Client: The target is a SnoaL-like domain-containing protein from Gordonia: MSSPASTTLVDSFYAAYNEHAAAVAAGLYAADGLHRDLASGVTASGRDEIARSLAGFVSRMGNARWAVTELLGRDDRFAVHYELTGEWALRDGDVCPVRLPGIHVFILGDGMIRETMDFWSSAEFVRQIGGV

The starting nanobody, numbered sequentially, is: QVQLVETGGGLVQPGGSLKLSCAASGSGIILYNMGWYRQAPGKQRELVATMDVLGISDSEDSVKGRFTISRDNAKNTVYLQMNSLKPEDTAVYYCNADLLLYPGVEYWGQGTQVTVSS

In silico complex, binder last:
Amino acid sequence: MSSPASTTLVDSFYAAYNEHAAAVAAGLYAADGLHRDLASGVTASGRDEIARSLAGFVSRMGNARWAVTELLGRDDRFAVHYELTGEWALRDGDVCPVRLPGIHVFILGDGMIRETMDFWSSAEFVRQIGGV
Amino acid sequence: QVQLVETGGGLVQPGGSLKLSCAASGSGIILYNMGWYRQAPGKQRELVATMDVLGISDSEDSVKGRFTISRDNAKNTVYLQMNSLKPEDTAVYYCNADLLLYPGVEYWGQGTQVTVSS
């Protein structure tokens, strides 16, 4: 049986992500928590690295917003299907809208996030910013 | 994280050719702007050639027309074809991967020695 605190933690994650509140998002993790971006191969370990990763990403992806379309799982493991929208700045100064589906896998424990894994397609991102 | 290993260096005569390879592991290179740098004895490391995530390449004037960077994302490998080599090209050559989405995330290989001597 999923506790309300578990789904509240996932909701708080996306609220912080969508406010671009990097320190707030990182504060939801255990002190030794992990965020793995499986498309880029970057793993952020601990709250400081996790906050810097989100801050860095939103500094490049204009108006980044994660829309949750489906939440699957219970207890301490969730898979969240999201759609990321944002604006990527091109070299000529124009912006390119991007729309990228993905999945966050959450591993929770002790009222905190222990690990997130972010599954999304690097090839699809490159295709969108390359104009195809 | 991404690990980079350069191979293909060696001793070659002036006018000769070499092809360097940079094999990446730990992650795919699709999101990385790739580059080759070199450092001659007693000199600072200098940029040689780059290729961005869209496949657009550029090279420094001193090697333009002689060196060609290429990438094969499916093999997770970047190449530097070096033609018409000169003694001035003698250096340790380094592969670099610079992540597009996250500012300041960059990886370097250990380097491979190229020596151009008669």
């Amino acid at each position: 049986m999923s506790s309300p605190a578990s789904t509240t933690l996932v909701d708080s994650f996306y609220a912080a992500y969508n406010e671009h509140a990097a320190a707030v998002a990182a504060g939801l993790y255990a002190a030794d928590g992990l965020h793995r971006d499986l498309a880029s191969g970057v793993t952020a370990s601990g709250r400081d690295e996790i906050a810097r990763s989100l801050a860095g990403f939103v500094s490049r992806m204009g108006n980044a917003r994660w829309a949750v379309t489906e939440l699957l799982g219970r207890d301490d493991r969730f898979a969240v299907h999201y759609e990321l929208t944002g604006e990527w700045a091109l070299r000529d100064g124009d912006v390119c809208p991007v729309r990228l589906p993905g999945i966050h896998v959450f591993i929770l424990g002790d009222g905190m996030i222990r690990e997130t894994m972010d599954f999304w397609s690097s090839a699809e991102f490159v295709r969108q910013i390359g104009g195809v | 994280q991404v690990q980079l290993v350069e191979t293909g260096g060696g001793l070659v005569q002036p006018g000769g050719s070499l092809k360097l390879s940079c094999a990446a592991s730990g992650s795919g290179i699709i999101l990385y702007n790739m580059g080759w740098y070199r450092q001659a004895p007693g000199k600072q490391r200098e940029l040689v050639a780059t290729m961005d995530v869209l496949g657009i390449s550029d090279s420094e004037d001193s090697v333009k027309g002689r060196f060609t960077i290429s990438r094969d994302n499916a093999k997770n490998t970047v190449y530097l074809q070096m033609n018409s080599l000169k003694p001035e090209d003698t250096a340790v050559y380094y592969c670099n991967a610079d992540l597009l989405l996250y500012p300041g995330v960059e990886y370097w290989g250990q380097g491979t020695q190229v020596t151009v001597s008669s």

Consultant: Every structure and binding effect here is computed rather than measured.

Client: Any binding penalty from aspartate in place of the binder's Ser27 and asparagine in place of Ile56?

Consultant: None; it's a predicted bonus, and this becomes the working design. Position 27 loses its hydrogen bonds to the target backbone at Ser40 and Gly41, while Asn56 just reaches target Arg91. These contacts don't readily explain the gain.

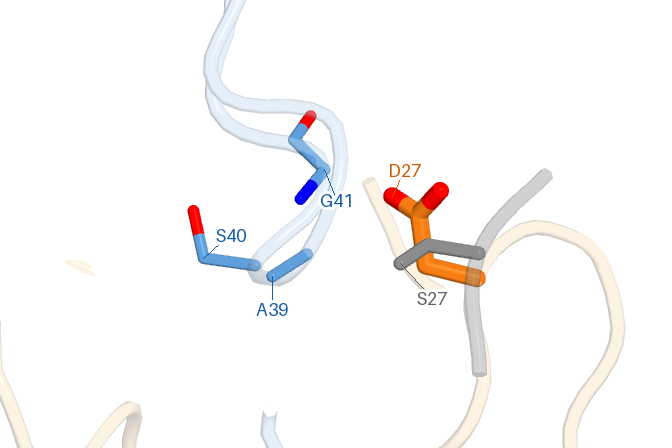
Aspartate (orange) in place of Ser27 (gray), with target Ala39, Ser40 and Gly41 (blue). Dashes in these pictures mark polar contacts in a single prediction; some don't hold up in repeat predictions, and the text doesn't count them.

Client: Can you tell me whether alanine in place of Leu31 and methionine in place of Leu101 damage the interface?

Consultant: Yes, predicted binding suffers badly. Met101 keeps leucine's aromatic partners, but Ala31 cannot match Leu31's packing against target Ser40, Trp120, Ser122 and Phe125. That lost hydrophobic cover is the likelier cause.

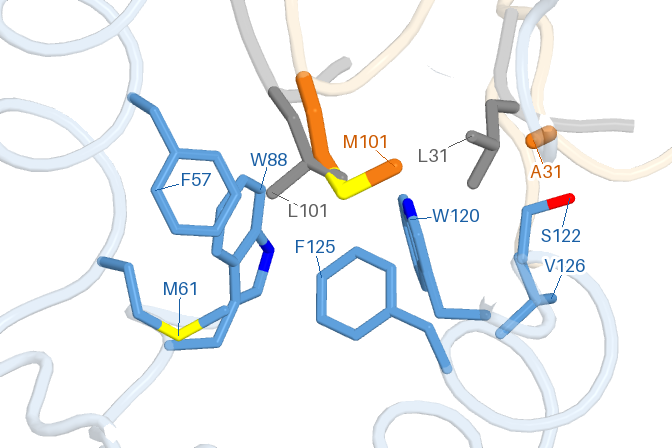
Alanine at 31 and methionine at 101, with target Phe57, Trp88, Trp120 and Phe125.

Client: What do asparagine in place of Asp27 and glutamate in place of Asn56 do to binding?

Consultant: Nothing notable; modelled binding holds steady, so neither is kept. Asn27 gains hydrogen bonds to the target backbone at Ala39 and Ser40, while Glu56 loses touch with target Arg91 despite their opposite charges.

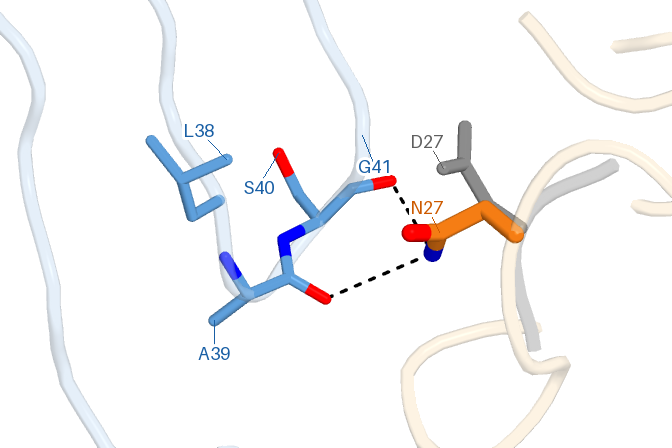
Asparagine in place of Asp27, with target Ala39, Ser40 and Gly41.

Client: Any penalty from histidine in place of Tyr102 and tyrosine in place of Pro103?

Consultant: Yes, a large predicted penalty. His102 hydrogen-bonds to target Ser53 but gives up tyrosine's bond to Asp37 and its surrounding packing. Tyr103 only grazes target Gly56 and Arg60, where proline sits snugly.

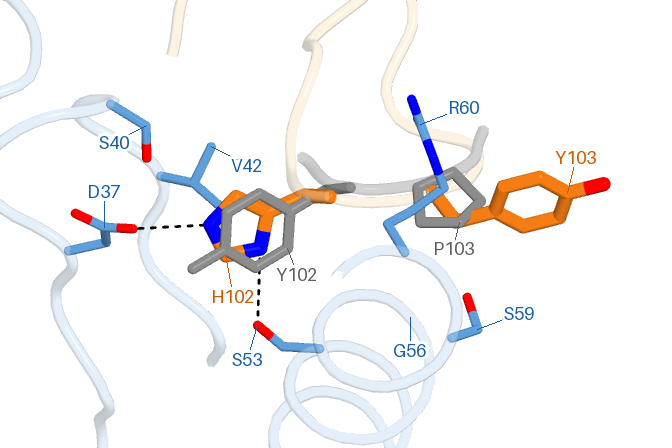
Histidine at 102 and tyrosine at 103, with target Asp37, Ser53 and Arg60.

Client: Do tyrosine in place of Ile30 and serine in place of Asp52 damage the interface?

Consultant: Yes, severely; no reliable bound arrangement is predicted. Ile30 lies against target Ser122 and Ala123, and Asp52 forms a salt bridge with target Arg91. Added bulk, lost charge or both could be responsible.

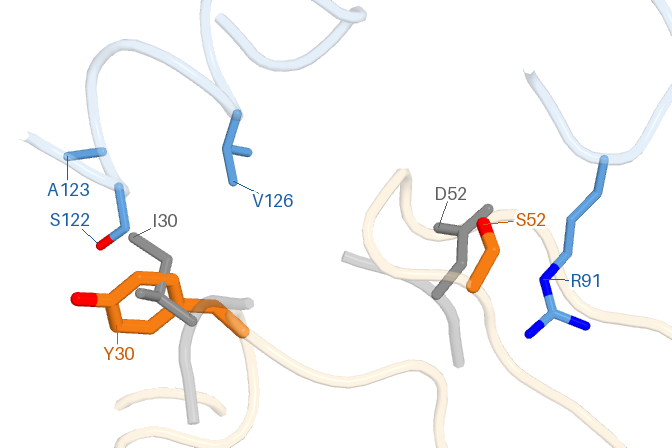
Tyrosine at 30 and serine at 52, with target Arg91, Ser122 and Ala123.

Client: What do phenylalanine in place of Leu54 and leucine in place of Asp58 do?

Consultant: They sharply weaken predicted binding. Phe54 keeps target Ile129 and Gly130 and adds Val126, but Leu58 forfeits a salt bridge to target Arg91, which may outweigh the extra packing.

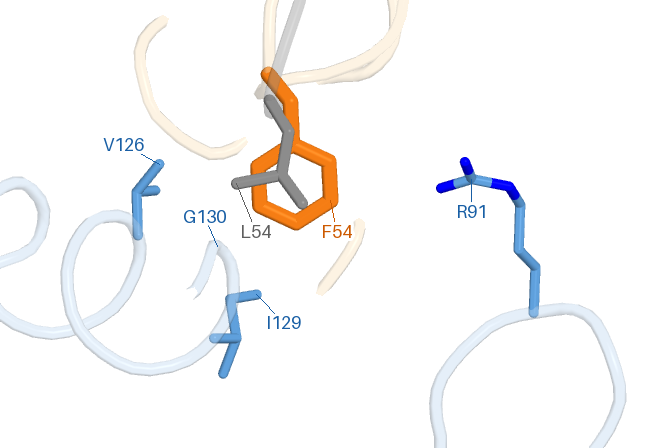
Phenylalanine in place of Leu54, with target Val126, Ile129 and Gly130.

Client: Any penalty from leucine in place of Tyr102 and glycine in place of Pro103?

Consultant: Yes, a heavy computed one. Leu102 still meets target Val42 and Phe57 but has no hydroxyl for Asp37. Gly103 loses most of proline's contact and may loosen the loop.

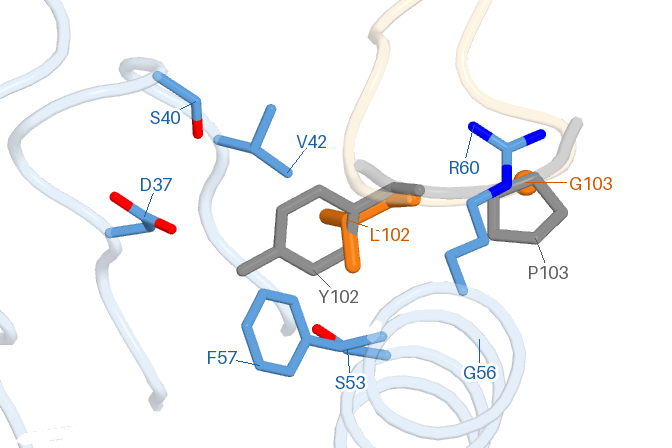
Leucine at 102 and glycine at 103, with target Asp37, Phe57 and Arg60.

Client: Would glutamine in place of Asn56 and serine in place of Pro103 harm the interface?

Consultant: Yes, binding is expected to suffer greatly. Gln56 skims target Arg91 as asparagine does, whereas Ser103 lets go of target Gly56 and Arg60. That suggests proline's ring matters against this helix.

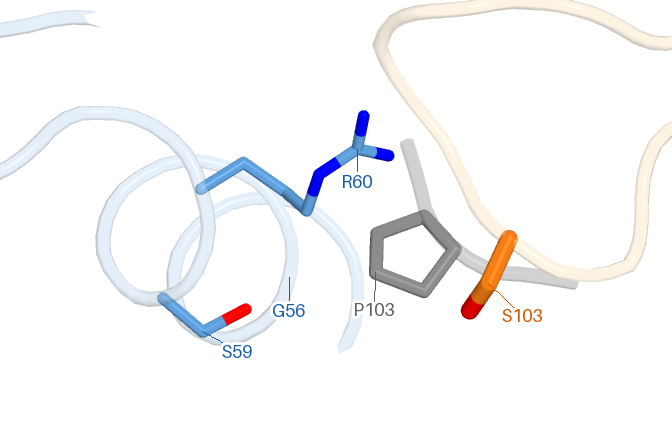
Serine in place of Pro103, with target Gly56, Ser59 and Arg60.

Client: What happens with tyrosine in place of Val53 and tryptophan in place of Asn56?

Consultant: Modelled binding weakens greatly. Tyr53 trades target Val126 for Trp88 and Ile129, hydrogen-bonding to Trp88, and Trp56 rests against target Arg91. The contacts look richer and leave the drop unexplained.

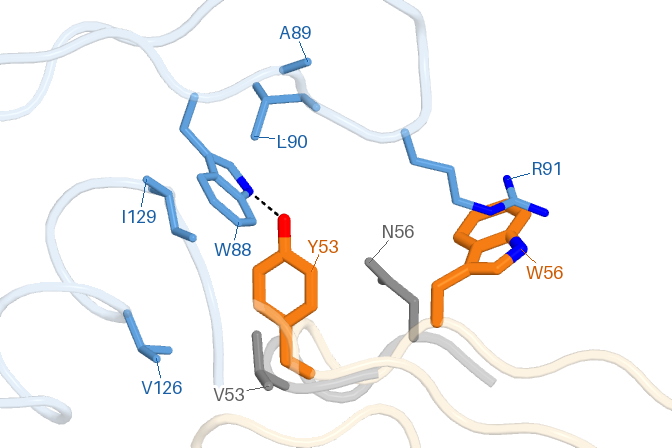
Tyrosine at 53 and tryptophan at 56, with target Trp88, Arg91 and Ile129.

Client: Any penalty from glutamine in place of Leu101 and valine in place of Tyr102?

Consultant: Yes, a large predicted one, with no trustworthy placement of the binder. Leu101 nestles among target Phe57, Trp88, Trp120 and Phe125, probably poor surroundings for a polar amide, and valine cannot reproduce tyrosine's bond to target Asp37.

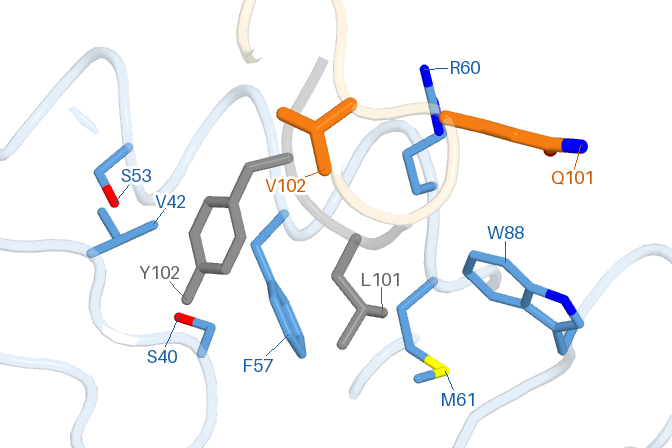
Glutamine at 101 and valine at 102, laid onto the working design's pose, with target Val42, Phe57 and Trp88.

Client: Do threonine in place of Asn33 and isoleucine in place of Leu100 damage the interface?

Consultant: No, predicted binding benefits, and both join the working design. Position 33 makes no lasting target contact either way. Ile100, like leucine, touches target Trp88 and Phe125 and bonds through its backbone to Arg60. Beta-branched side chains might steady the loops, but the contacts reveal no clear cause.

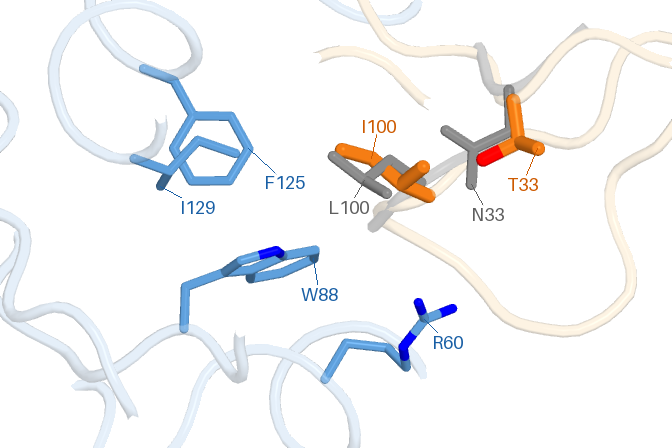
Threonine at 33 and isoleucine at 100, with target Arg60, Trp88 and Phe125.

Client: What do isoleucine in place of Asn56 and leucine in place of Ile100 do?

Consultant: They weaken computed binding. Both positions keep their partners, but the binder's Asp58 loses its salt bridge to target Arg91. Either reversion could be at fault.

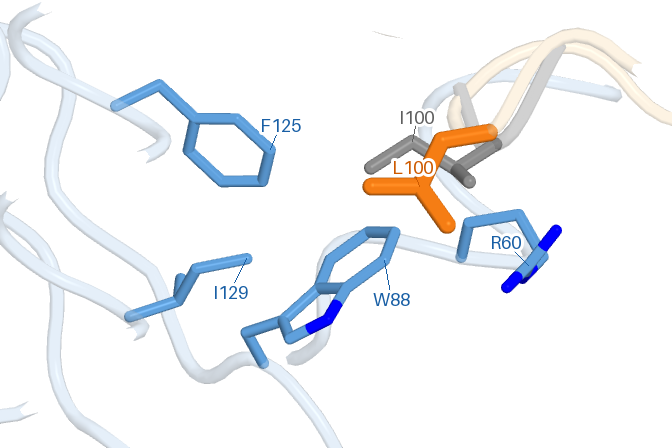
Leucine in place of Ile100, with target Arg60, Trp88 and Phe125.

Client: Any penalty from lysine in place of Leu99 and phenylalanine in place of Ile100?

Consultant: Yes, a severe one, with no dependable complex predicted. Leu99 normally leans on target Ser40, and Ile100 on target Trp88 and Phe125. A ring may crowd that space, or lysine's charge may be unwelcome.

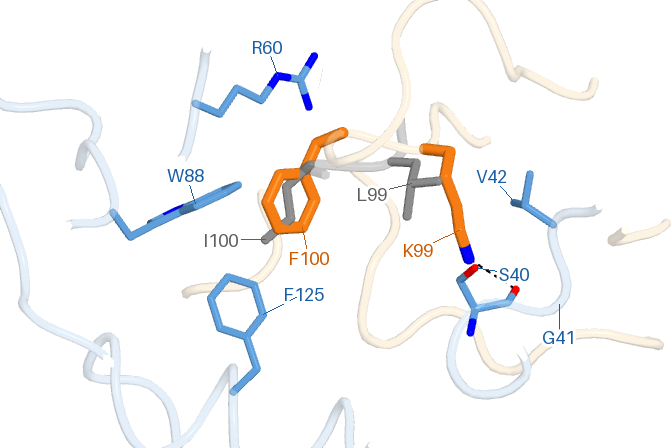
Lysine at 99 and phenylalanine at 100, with target Ser40, Trp88 and Phe125.

Client: Would serine in place of Asp27 and tryptophan in place of Leu31 hurt the interface?

Consultant: Yes, modelled binding suffers badly, and the binder's position becomes uncertain. The starting design accommodates Ser27, so I suspect tryptophan is too large for leucine's niche beside target Trp120 and Phe125.

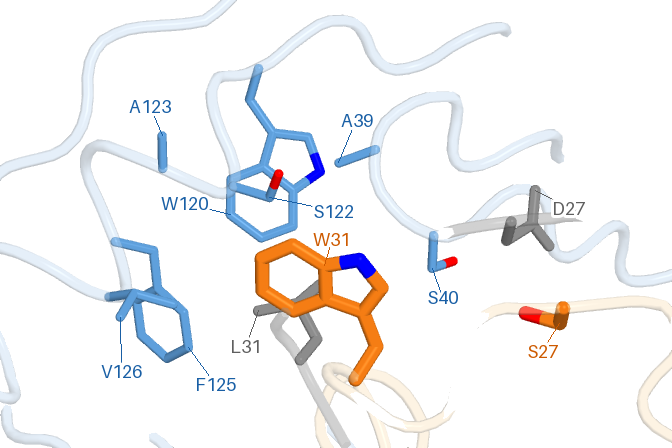
Serine at 27 and tryptophan at 31, with target Ser40, Trp120 and Phe125.

Client: What do methionine in place of Leu31 and tryptophan in place of Asn56 do?

Consultant: Nothing notable; predicted binding holds, and the working design stays. Flexible Met31 keeps leucine's partners and adds target Ala39. Trp56 stays against target Arg91, though binder Asp52 loses its salt bridge there. Tryptophan's tolerance here points toward Tyr53 as the earlier problem.

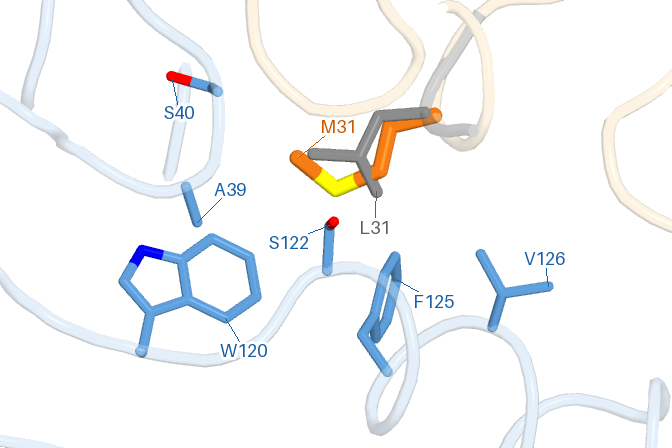
Methionine in place of Leu31, with target Ala39, Trp120 and Phe125.

Client: Any penalty from arginine in place of Asn56 and leucine in place of Ile100?

Consultant: Yes, a large computed penalty. Leu100 keeps the same contacts, but Arg56 puts positive charge beside target Arg91, and binder Asp58 loses its salt bridge. The otherwise identical Ile56 mutant suffers less, which suggests charge repulsion.

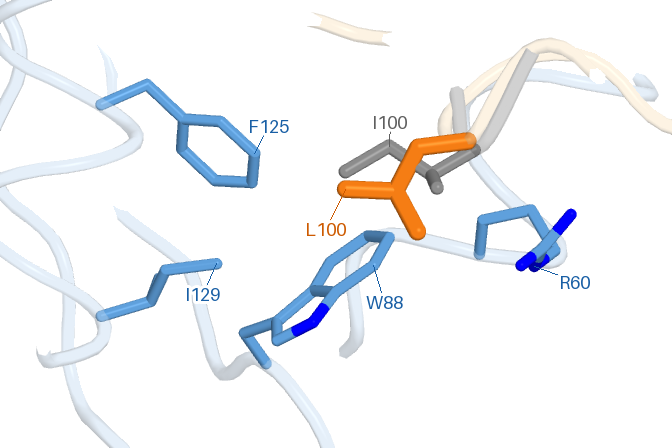
Leucine in place of Ile100, with target Trp88, Phe125 and Ile129.

Client: Do serine in place of Asp27 and glutamine in place of Leu99 damage the interface?

Consultant: No, binding is expected to benefit, and both mutations are kept. Ser27, like aspartate, only brushes target Ser40 and Gly41. Position 99 shifts from target Ser40 to Val42, while binder Tyr102 regains Ser40 and Ile100 loses target Phe125. Glutamine may suit this partly polar patch, but neither mutation is tested alone.

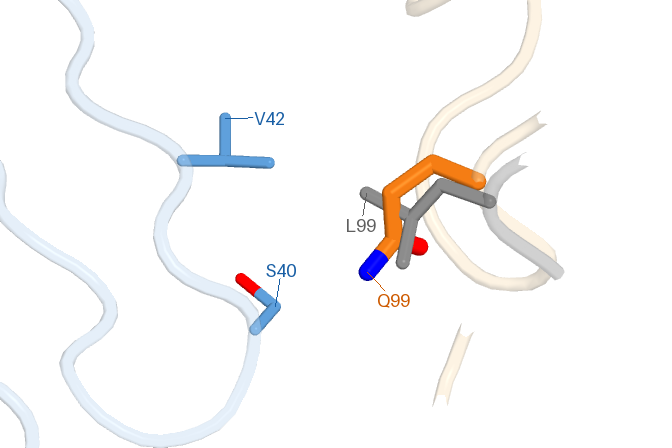
Glutamine in place of Leu99, with target Ser40 and Val42.

Client: Which design is best overall?

Consultant: That last mutant, carrying Thr33, Asn56, Gln99 and Ile100, with Ser27 restored. It is predicted to be far better than the start, with a confidently modelled interface: QVQLVETGGGLVQPGGSLKLSCAASGSGIILYTMGWYRQAPGKQRELVATMDVLGNSDSEDSVKGRFTISRDNAKNTVYLQMNSLKPEDTAVYYCNADQILYPGVEYWGQGTQVTVSS

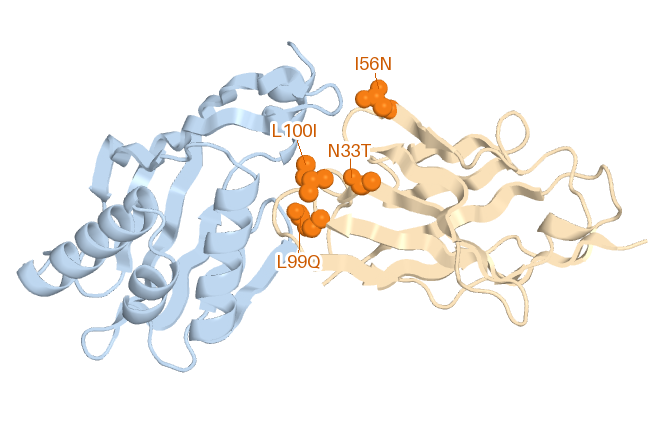
The final complex, with the target pale blue, the binder pale orange and side chains that differ from the start as orange spheres.

Client: So what does this target want from a binder?

Consultant: The predictions favor medium-sized hydrophobic side chains against its aromatic patch: leucine or methionine at binder position 31, isoleucine at 100 and leucine at 101. They favor Tyr102 bonding to target Asp37, Pro103 against the helix bearing Gly56 and Arg60, and binder Ile30 and Leu54 along the helix from Ser122 to Gly130. Around target Arg91, they favor aspartates at 52 and 58 with neutral Asn56.

Since the mutations come in pairs, most individual preferences are inferred. On that basis, avoid very small or bulky residues at 31, positive charge at 56, a polar residue at 101, and replacing Asp58, Tyr102 or Pro103.